# Shaping a nanobody against an EF-Tu-like GTPase

The surface this nanobody covers is mostly β-strand, with exposed hydrophobic side chains set among polar and charged ones. It belongs to a translation elongation factor EF-Tu-like GTPase from Paenibacillus, and the sequence here may be a single domain of that protein. Every structure and every effect on binding described below is computed, not measured.

Target: MFTIEVEDVFEAQGKGGVIAGRILNNSSILKVGDNLISSEDDGVSIPVKQIQLMNYEVGIQNIKHIGILTNVSVTSLREHVGKRLHKK

Starting nanobody: QVQLVESGGGLVQPGGSLRLSCAASGFTSAIKSMGWYRQAPGKQRELVARFPRYGPTDYADSVKGRFTISGDNAKNTVYLQMNSLKPEDTAVYYCNAAVYRWGGALTIEDYWGQGTQVTVSS

Structure prediction before any mutation:
């Protein structure tokens, strides 16, 4: 299972909405072309267009944050802030 | 063209209050958080308070209960209400904006204002 907690969402300069999340479970690998789904809403399916990881050099080096570029608007992505998404 | 403009610093007696304001302009990327740092002479710059777009505010232990950060995300503006000021609060206070960058990697870039002097003295 691949699971994130959504911490923030933002617009990537004309490329689409980005989910900034904290990885909670990475027992499987998220890949471009996968879909993220909400356990709270069966109708939600968010296609993954691009993935970038962010590692901190100082302090909390073991916490992994992920950026996921989507074709979903920031307005639509905002409803997921503070919630979990997982790989289908 | 990115600017952070602070205001509200000054000279105040111990026990007094000041309200700092900071307005951000020229940002084309999402601001993750805004906040206040301070630097006293001979010391390193330290976090005072952080106001994230999402999630809880954060305070240095030395200011909890005396300082309150608030913000207006629609205006990209943050305020610091400083009550019960002490001589040890004397410092230059800097506004900060942390901004997401989506490029070759996901990064967070910090932007800083010019600073505003707060002096707490008799």
């Amino acid at each position: 299972m691949f699971t994130i907690e959504v911490e923030d969402v933002f617009e990537a300069q004309g490329k689409g909405g980005v989910i900034a999340g904290r990885i909670l479970n990475n027992s499987s690998i998220l890949k471009v072309g996968d879909n993220l789904i909400s356990s709270e809403d069966d109708g939600v399916s968010i296609p993954v267009k691009q993935i970038q990881l962010m590692n901190y050099e100082v302090g909390i080096q073991n916490i992994k944050h992920i950026g996921i570029l989507t074709n979903v608007s920031v307005t639509s992505l905002r409803e997921h802030v503070g919630k979990r998404l997982h790989k289908k | 063209q990115v600017q952070l403009v602070e205001s509200g610093g000054g000279l105040v007696q111990p026990g007094g209050s000041l309200r700092l304001s900071c307005a951000a302009s020229g940002f084309t990327s999402a601001i993750k958080s805004m906040g206040w740092y301070r630097q006293a002479p001979g010391k390193q710059r330290e976090l005072v308070a952080r106001f994230p777009r999402y999630g809880p505010t954060d305070y240095a232990d030395s200011v909890k209960g005396r300082f309150t950060i608030s913000g207006d995300n629609a205006k990209n503006t943050v305020y610091l209400q400083m009550n019960s000021l002490k001589p040890e609060d004397t410092a230059v206070y800097y506004c900060n904006a942390a901004v997401y960058r989506w490029g070759g990697a996901l990064t967070i870039e910090d932007y800083w204002g010019q600073g505003t002097q707060v002096t707490v003295s008799s």

Numbering runs sequentially along each chain, without an antibody scheme. At the outset, the nanobody's CDR3 lies across target F10, Q52 and M54, while its CDR2 reaches target D8, R78 and V81. Each step mutates the parent, meaning the best design so far, and is compared with it. Residues belong to the binder unless marked as the target's.

## 1. Y54P and T107Y

What happens with Y54P in CDR2 and T107Y in CDR3? Predicted binding is greatly reduced, and the parent stays. Y54 rests on target D8 and V81 and hydrogen-bonds to target R78, whereas T107 has no lasting contact. The variant cannot be placed reliably. Proline may distort CDR2, or the new tyrosine may crowd CDR3.

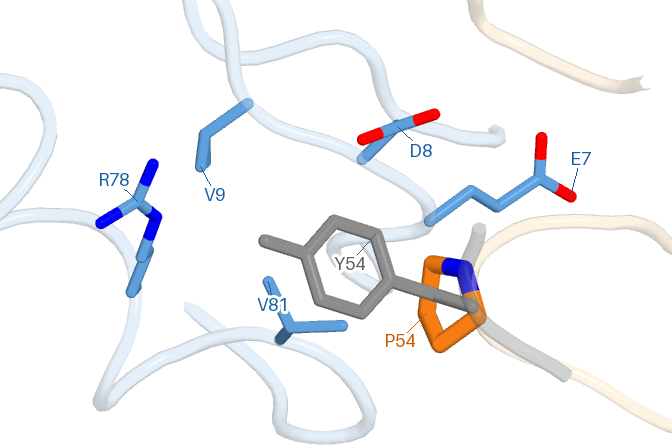
Y54P on the parent's pose near target D8, R78 and V81, with the old side chain gray, the new one orange and target residues blue. The close-ups each come from a single predicted structure, whose polar contacts are dashed; the discussion ignores those that don't recur across predictions.

## 2. W102F, G103D and A105G

How does CDR3 respond to W102F, G103D and A105G? The trio is expected to reduce affinity sharply and is dropped. W102 spreads over target F10, A12, V18, Q50, Q52, G67 and L69, while the backbones of G103 and A105 hydrogen-bond to target Q52. No dependable pose remains. A smaller ring or altered loop flexibility could be responsible.

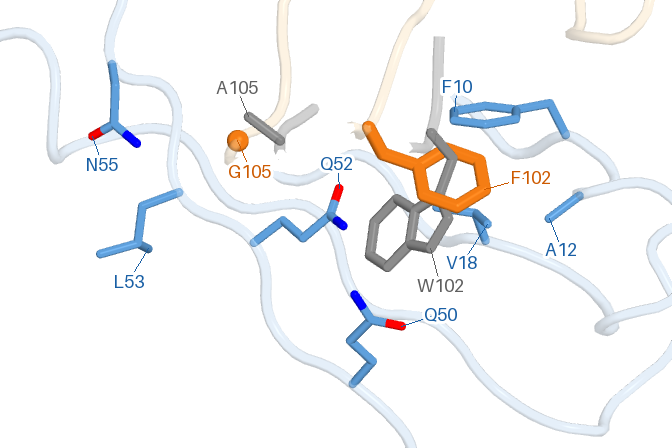
W102F and A105G with target F10, A12, V18, Q50 and Q52.

## 3. Y54S

What does Y54S do on its own? It is predicted to be neutral, and the parent is retained. Serine only grazes target D8, R78 and V81, which the tyrosine engages. Elsewhere, W102 gains a hydrogen bond to target Q50 and A105 loses its bond to target Q52. The tyrosine seems dispensable, so losing its contacts probably does not explain step 1.

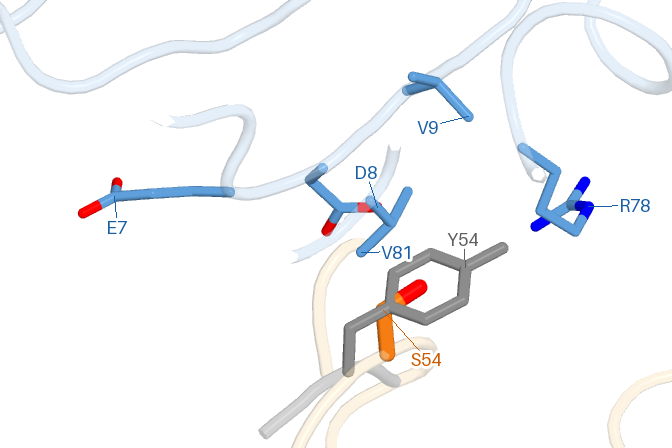
Y54S beside target D8, R78 and V81.

## 4. L106F

And if CDR3 takes L106F? This variant is predicted to bind more tightly and becomes the parent. Leucine lies against target F10 and M54. Phenylalanine keeps both and extends to target Q52, L53, I66 and G67. The backbone hydrogen bond moves from target Q52 to the backbone of target N55, and T107 now leans on that residue too. The broader ring plausibly covers more of this largely nonpolar patch.

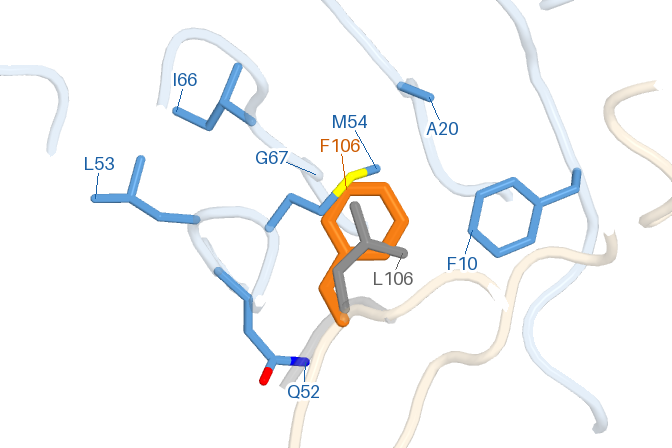
L106F among target F10, Q52, L53, M54, I66 and G67.

## 5. I108P

What follows from I108P, further along CDR3? It is predicted to be strongly deleterious and is discarded. Isoleucine sits against target M54, but with proline the model finds no convincing complex. Proline restricts the backbone and removes an amide hydrogen, so the loop's shape may suffer along with that hydrophobic contact.

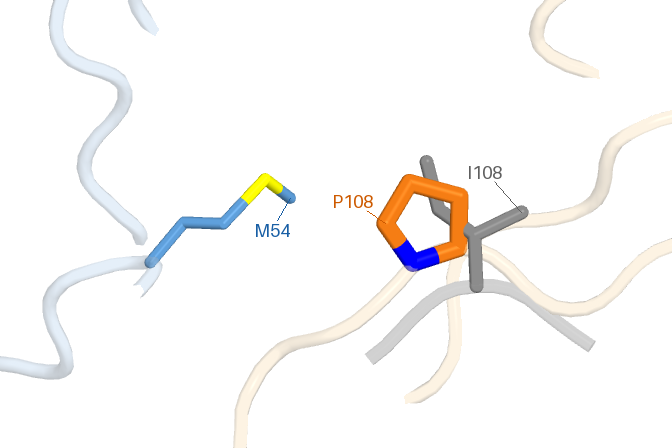
I108P next to target M54.

## 6. Y100F, F106H and T107N

How do Y100F, F106H and T107N fare in CDR3? Predicted binding falls steeply, leaving the parent in place. Y100 lies on target D8, F10 and A20, F106 covers the patch around target M54, and T107 meets target N55. The variant has no trustworthy pose. Histidine may be too polar for that patch, or the hydroxyl of Y100 may be missed.

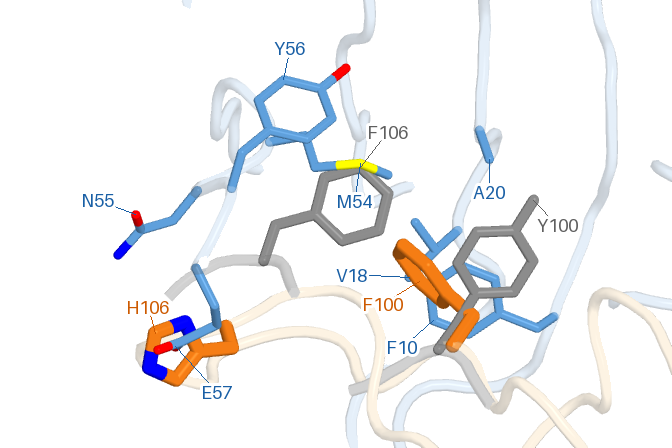
F106H and Y100F on the parent's pose, near target F10, A20, M54 and N55.

## 7. Y100N, W102V and F106S

What about Y100N, W102V and F106S in the same loop? This design is predicted to bind far more weakly and is set aside. All three original rings press on target F10 and its neighbors, and without them no binding arrangement is well supported. The small replacements probably bury too little hydrophobic surface, though their separate costs are unknown.

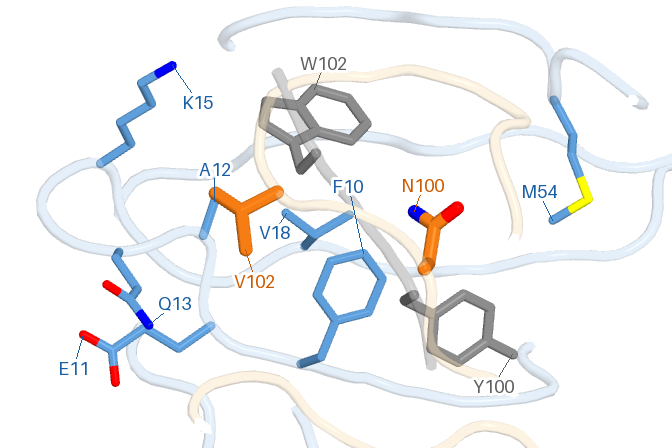
W102V and Y100N on the parent's pose, near target F10, A12, V18 and M54.

## 8. W102Y and F106I

Where do W102Y and F106I lead? The pair is expected to reduce affinity, so the parent stands. The pose shifts, and neither new residue holds a contact, where the old ones span target V18, F10 and M54. Y100 also leaves target A20, and R53 loses a salt bridge to target D8. Shape may matter here as well as general chemical character.

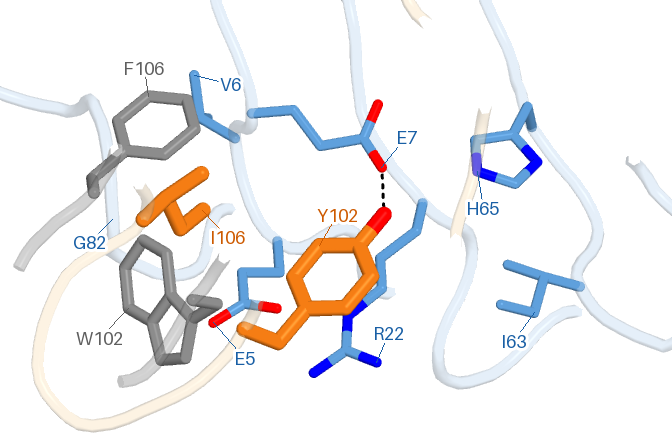
W102Y and F106I with target E5, V6, E7, R22 and H65, the parent overlaid on the variant's pose.

## 9. F106R

What is the effect of F106R alone? Predicted binding is greatly reduced, and phenylalanine stays. The nanobody adopts a different pose, with arginine against target V81 and away from the patch around target F10 and M54. Burying a charge among those nonpolar side chains is likely too costly.

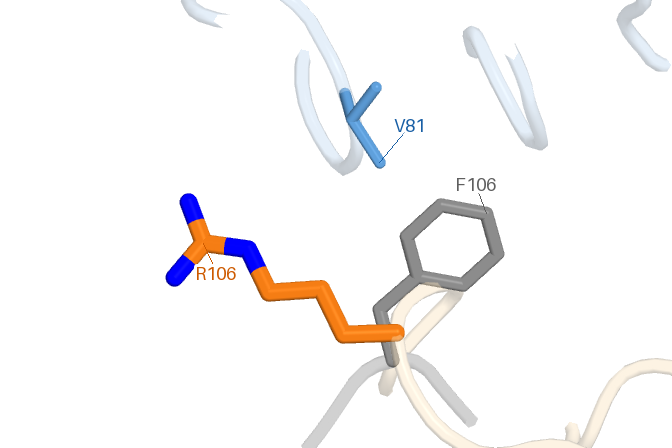
F106R and target V81, the parent overlaid on the variant's pose.

## 10. F27Y and S29D

Turning to CDR1, what do F27Y and S29D bring? They are expected to enhance affinity, and both are carried forward. F27 has no stable contact, but Y27 rests on target Q13 and hydrogen-bonds to the backbone of target E11 and Q13. D29, like the serine, only brushes target F10 and E11. W102 gains a hydrogen bond to target Q50, while R53 loses its salt bridge to target D8. The added hydroxyl is a plausible cause, but it is not tested alone.

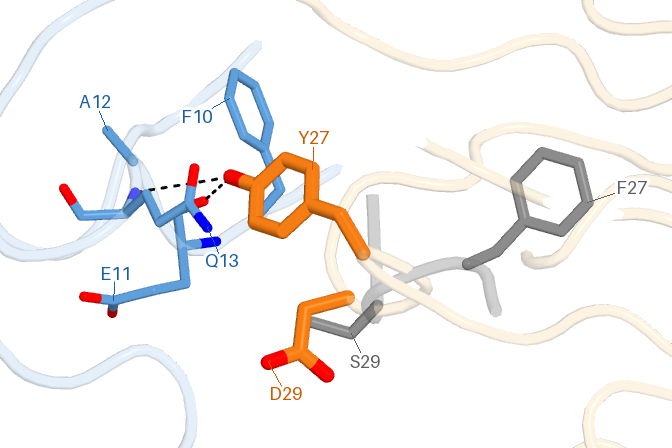
F27Y and S29D beside target F10, E11, A12 and Q13.

## 11. R53P, Y100D and G103S

What comes of R53P in CDR2 with Y100D and G103S in CDR3? The set is predicted to be highly deleterious and is not kept. R53 only skims the target, but Y100 hydrogen-bonds to target D8 and G103 to target Q52. No credible pose survives. Aspartate could repel target D8, and the other mutations could strain their loops.

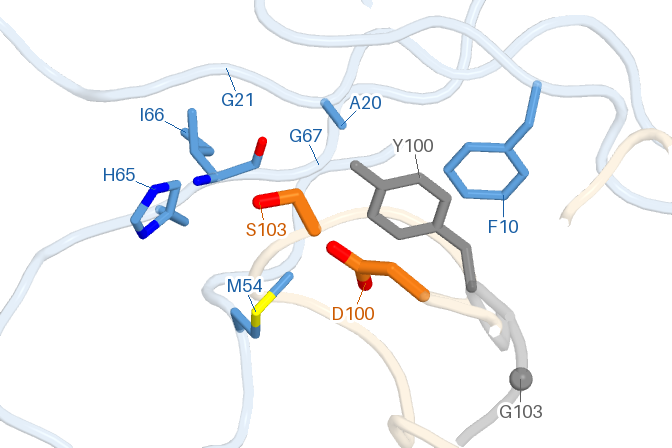
Y100D and G103S on the parent's pose, near target F10, A20, M54 and G67.

## 12. Y100V

What does Y100V do by itself? It is expected to reduce affinity severely, so tyrosine remains. Y100 combines a hydrogen bond to target D8 with packing on target F10, A20 and M54. With valine, the complex cannot be modelled with confidence. A short side chain without a hydroxyl presumably does neither job.

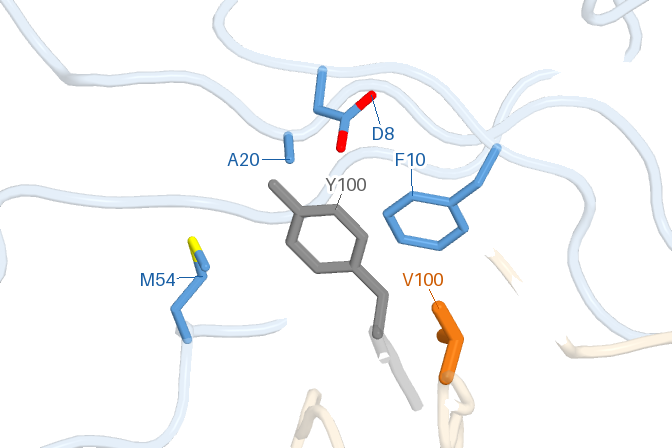
Y100V with target D8, F10, A20 and M54.

## 13. G104A

How about G104A in CDR3? Predicted binding is essentially unchanged, and the parent is kept. Glycine and alanine both make only glancing contact with target Q52. The position appears to have room for a methyl group but little for it to touch.

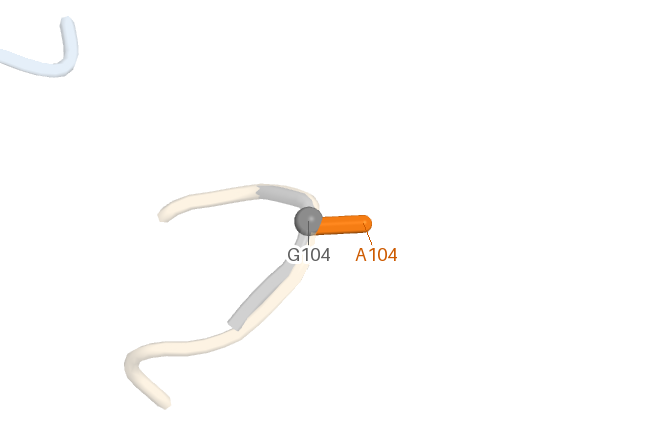
G104A, with no target residue near enough to be drawn.

## 14. A30G, G104A and F106L

What if A30G in CDR1 accompanies G104A and F106L? Predicted binding is improved, and this becomes the parent. G30 retreats from target F10, and A104 still only skirts target Q52. L106 covers less than phenylalanine, but keeps target F10 and M54 and pairs its backbone with target L53 as well as N55.

Elsewhere, K32 forms a salt bridge with target D8, and D29 settles against target E11. W102 trades target F10 for I68, and A105 loses its bond to target Q52. No single mutation can take the credit. Given step 4, the preferred residue at 106 may depend on its surroundings.

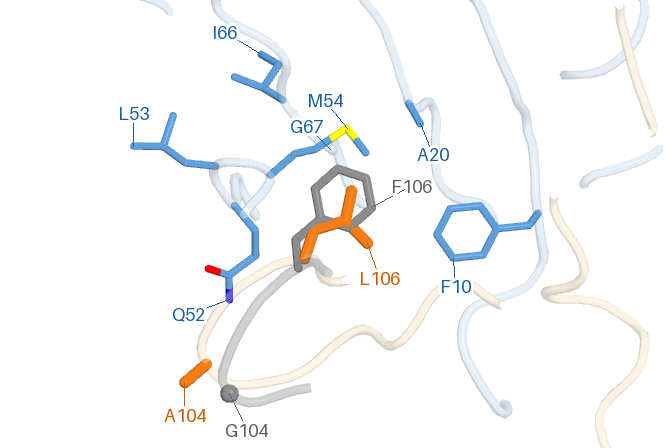
F106L and G104A with target F10, Q52, L53 and M54.

## 15. Y54H, L106Q and I108F

How does the design respond to Y54H, L106Q and I108F? It is predicted to bind much more weakly, and the parent holds. H54 keeps target D8 and V81 but loses the bond to target R78. Q106 gives up leucine's contacts, and F108 leaves target M54. K32 loses its salt bridge, and D29 gains one to target R78 but sits near the like charge of target E11. Since Y54S is tolerated in step 3, suspicion falls mainly on the CDR3 mutations.

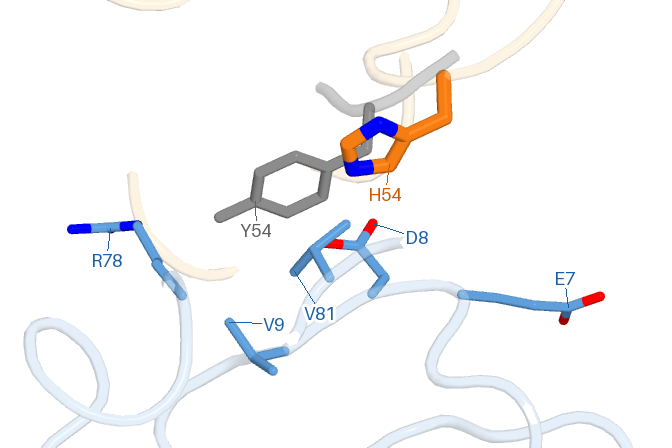
Y54H near target D8, V9, R78 and V81.

## 16. D29W, A105M and I108T

What do D29W, A105M and I108T add up to? Predicted binding is sharply reduced, and none is adopted. W29 moves from target E11 onto target F10, A12, K15 and V18, and M105 settles against target L53 and N55. T108, however, loses target M54. Y27 loses its bond to target E11 and its packing on Q13, and R53 replaces K32 as the partner of target D8. The new packing apparently fails to repay what is displaced.

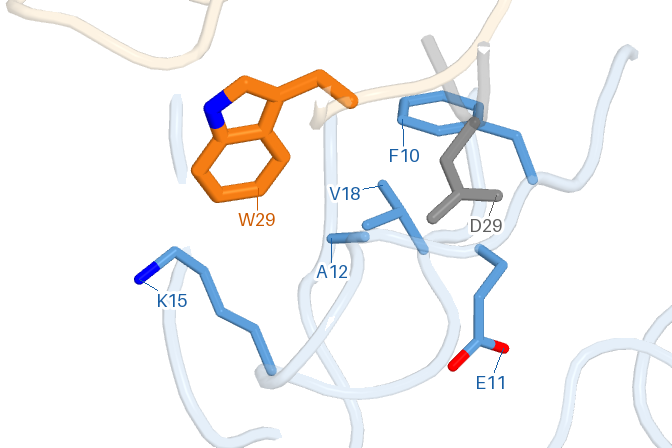
D29W with target F10, E11, A12, K15 and V18, the parent overlaid on the variant's pose.

## 17. Y54H and Y100V

What happens when Y54H is paired with Y100V? The combination is predicted to be strongly deleterious, and the parent stays. The tyrosines hydrogen-bond to target R78 and D8, respectively, and without them no reliable pose emerges. Y100V has a similar effect alone in step 12, so this says little about histidine.

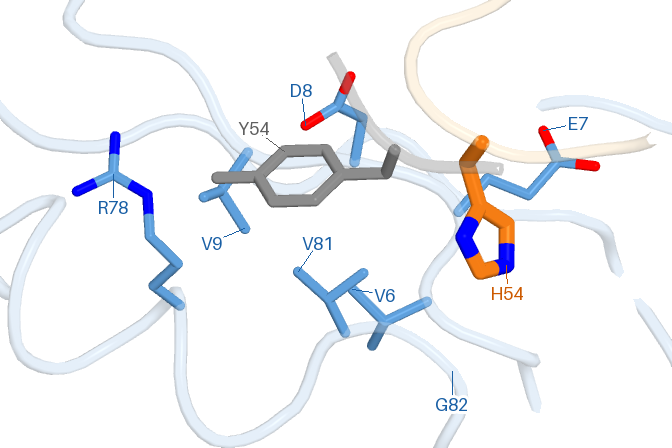
Y54H with target D8, V9, R78 and V81.

## The best design and what this target asks for

The best design comes from step 14 and is predicted to bind far more tightly than the starting nanobody, with a confidently modelled interface. It carries F27Y, S29D, A30G and G104A, and position 106 is back to leucine.

Final nanobody: QVQLVESGGGLVQPGGSLRLSCAASGYTDGIKSMGWYRQAPGKQRELVARFPRYGPTDYADSVKGRFTISGDNAKNTVYLQMNSLKPEDTAVYYCNAAVYRWGAALTIEDYWGQGTQVTVSS

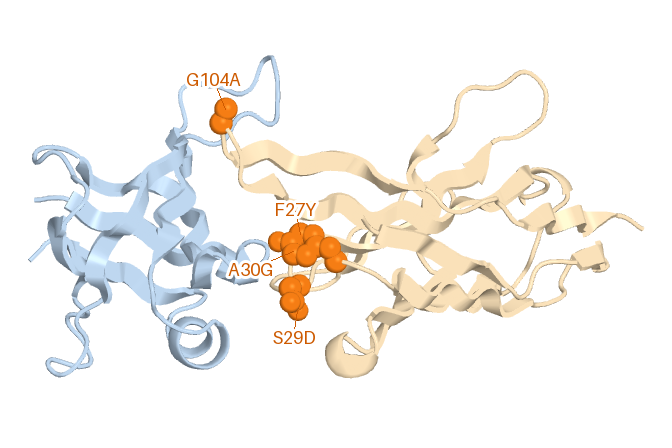
The final complex, with the target pale blue, the binder pale orange and side chains that differ from the start as orange spheres.

The predictions favor an interface carried by CDR3. Position 100 suits tyrosine, which offers a ring to target F10, A20 and M54 and a hydrogen bond to target D8. Tryptophan at 102 spans the surface from target A12 and V18 to Q50 and L69, and every design replacing it fares worse, although it is never changed alone. Position 106 suits leucine or phenylalanine, and 108 isoleucine, both against target M54. The loop's backbone should stay free to hydrogen-bond with target Q52, L53 and N55.

At the rim, the favored designs add polar contacts, from Y27 to the backbone of target E11 and from K32 to target D8. There is some freedom at 54, which tolerates serine, and at 104, which accepts glycine or alanine. The predictions argue against shrinking Y100, putting a charge at 106, placing proline at 108, or adding bulk at the expense of established contacts.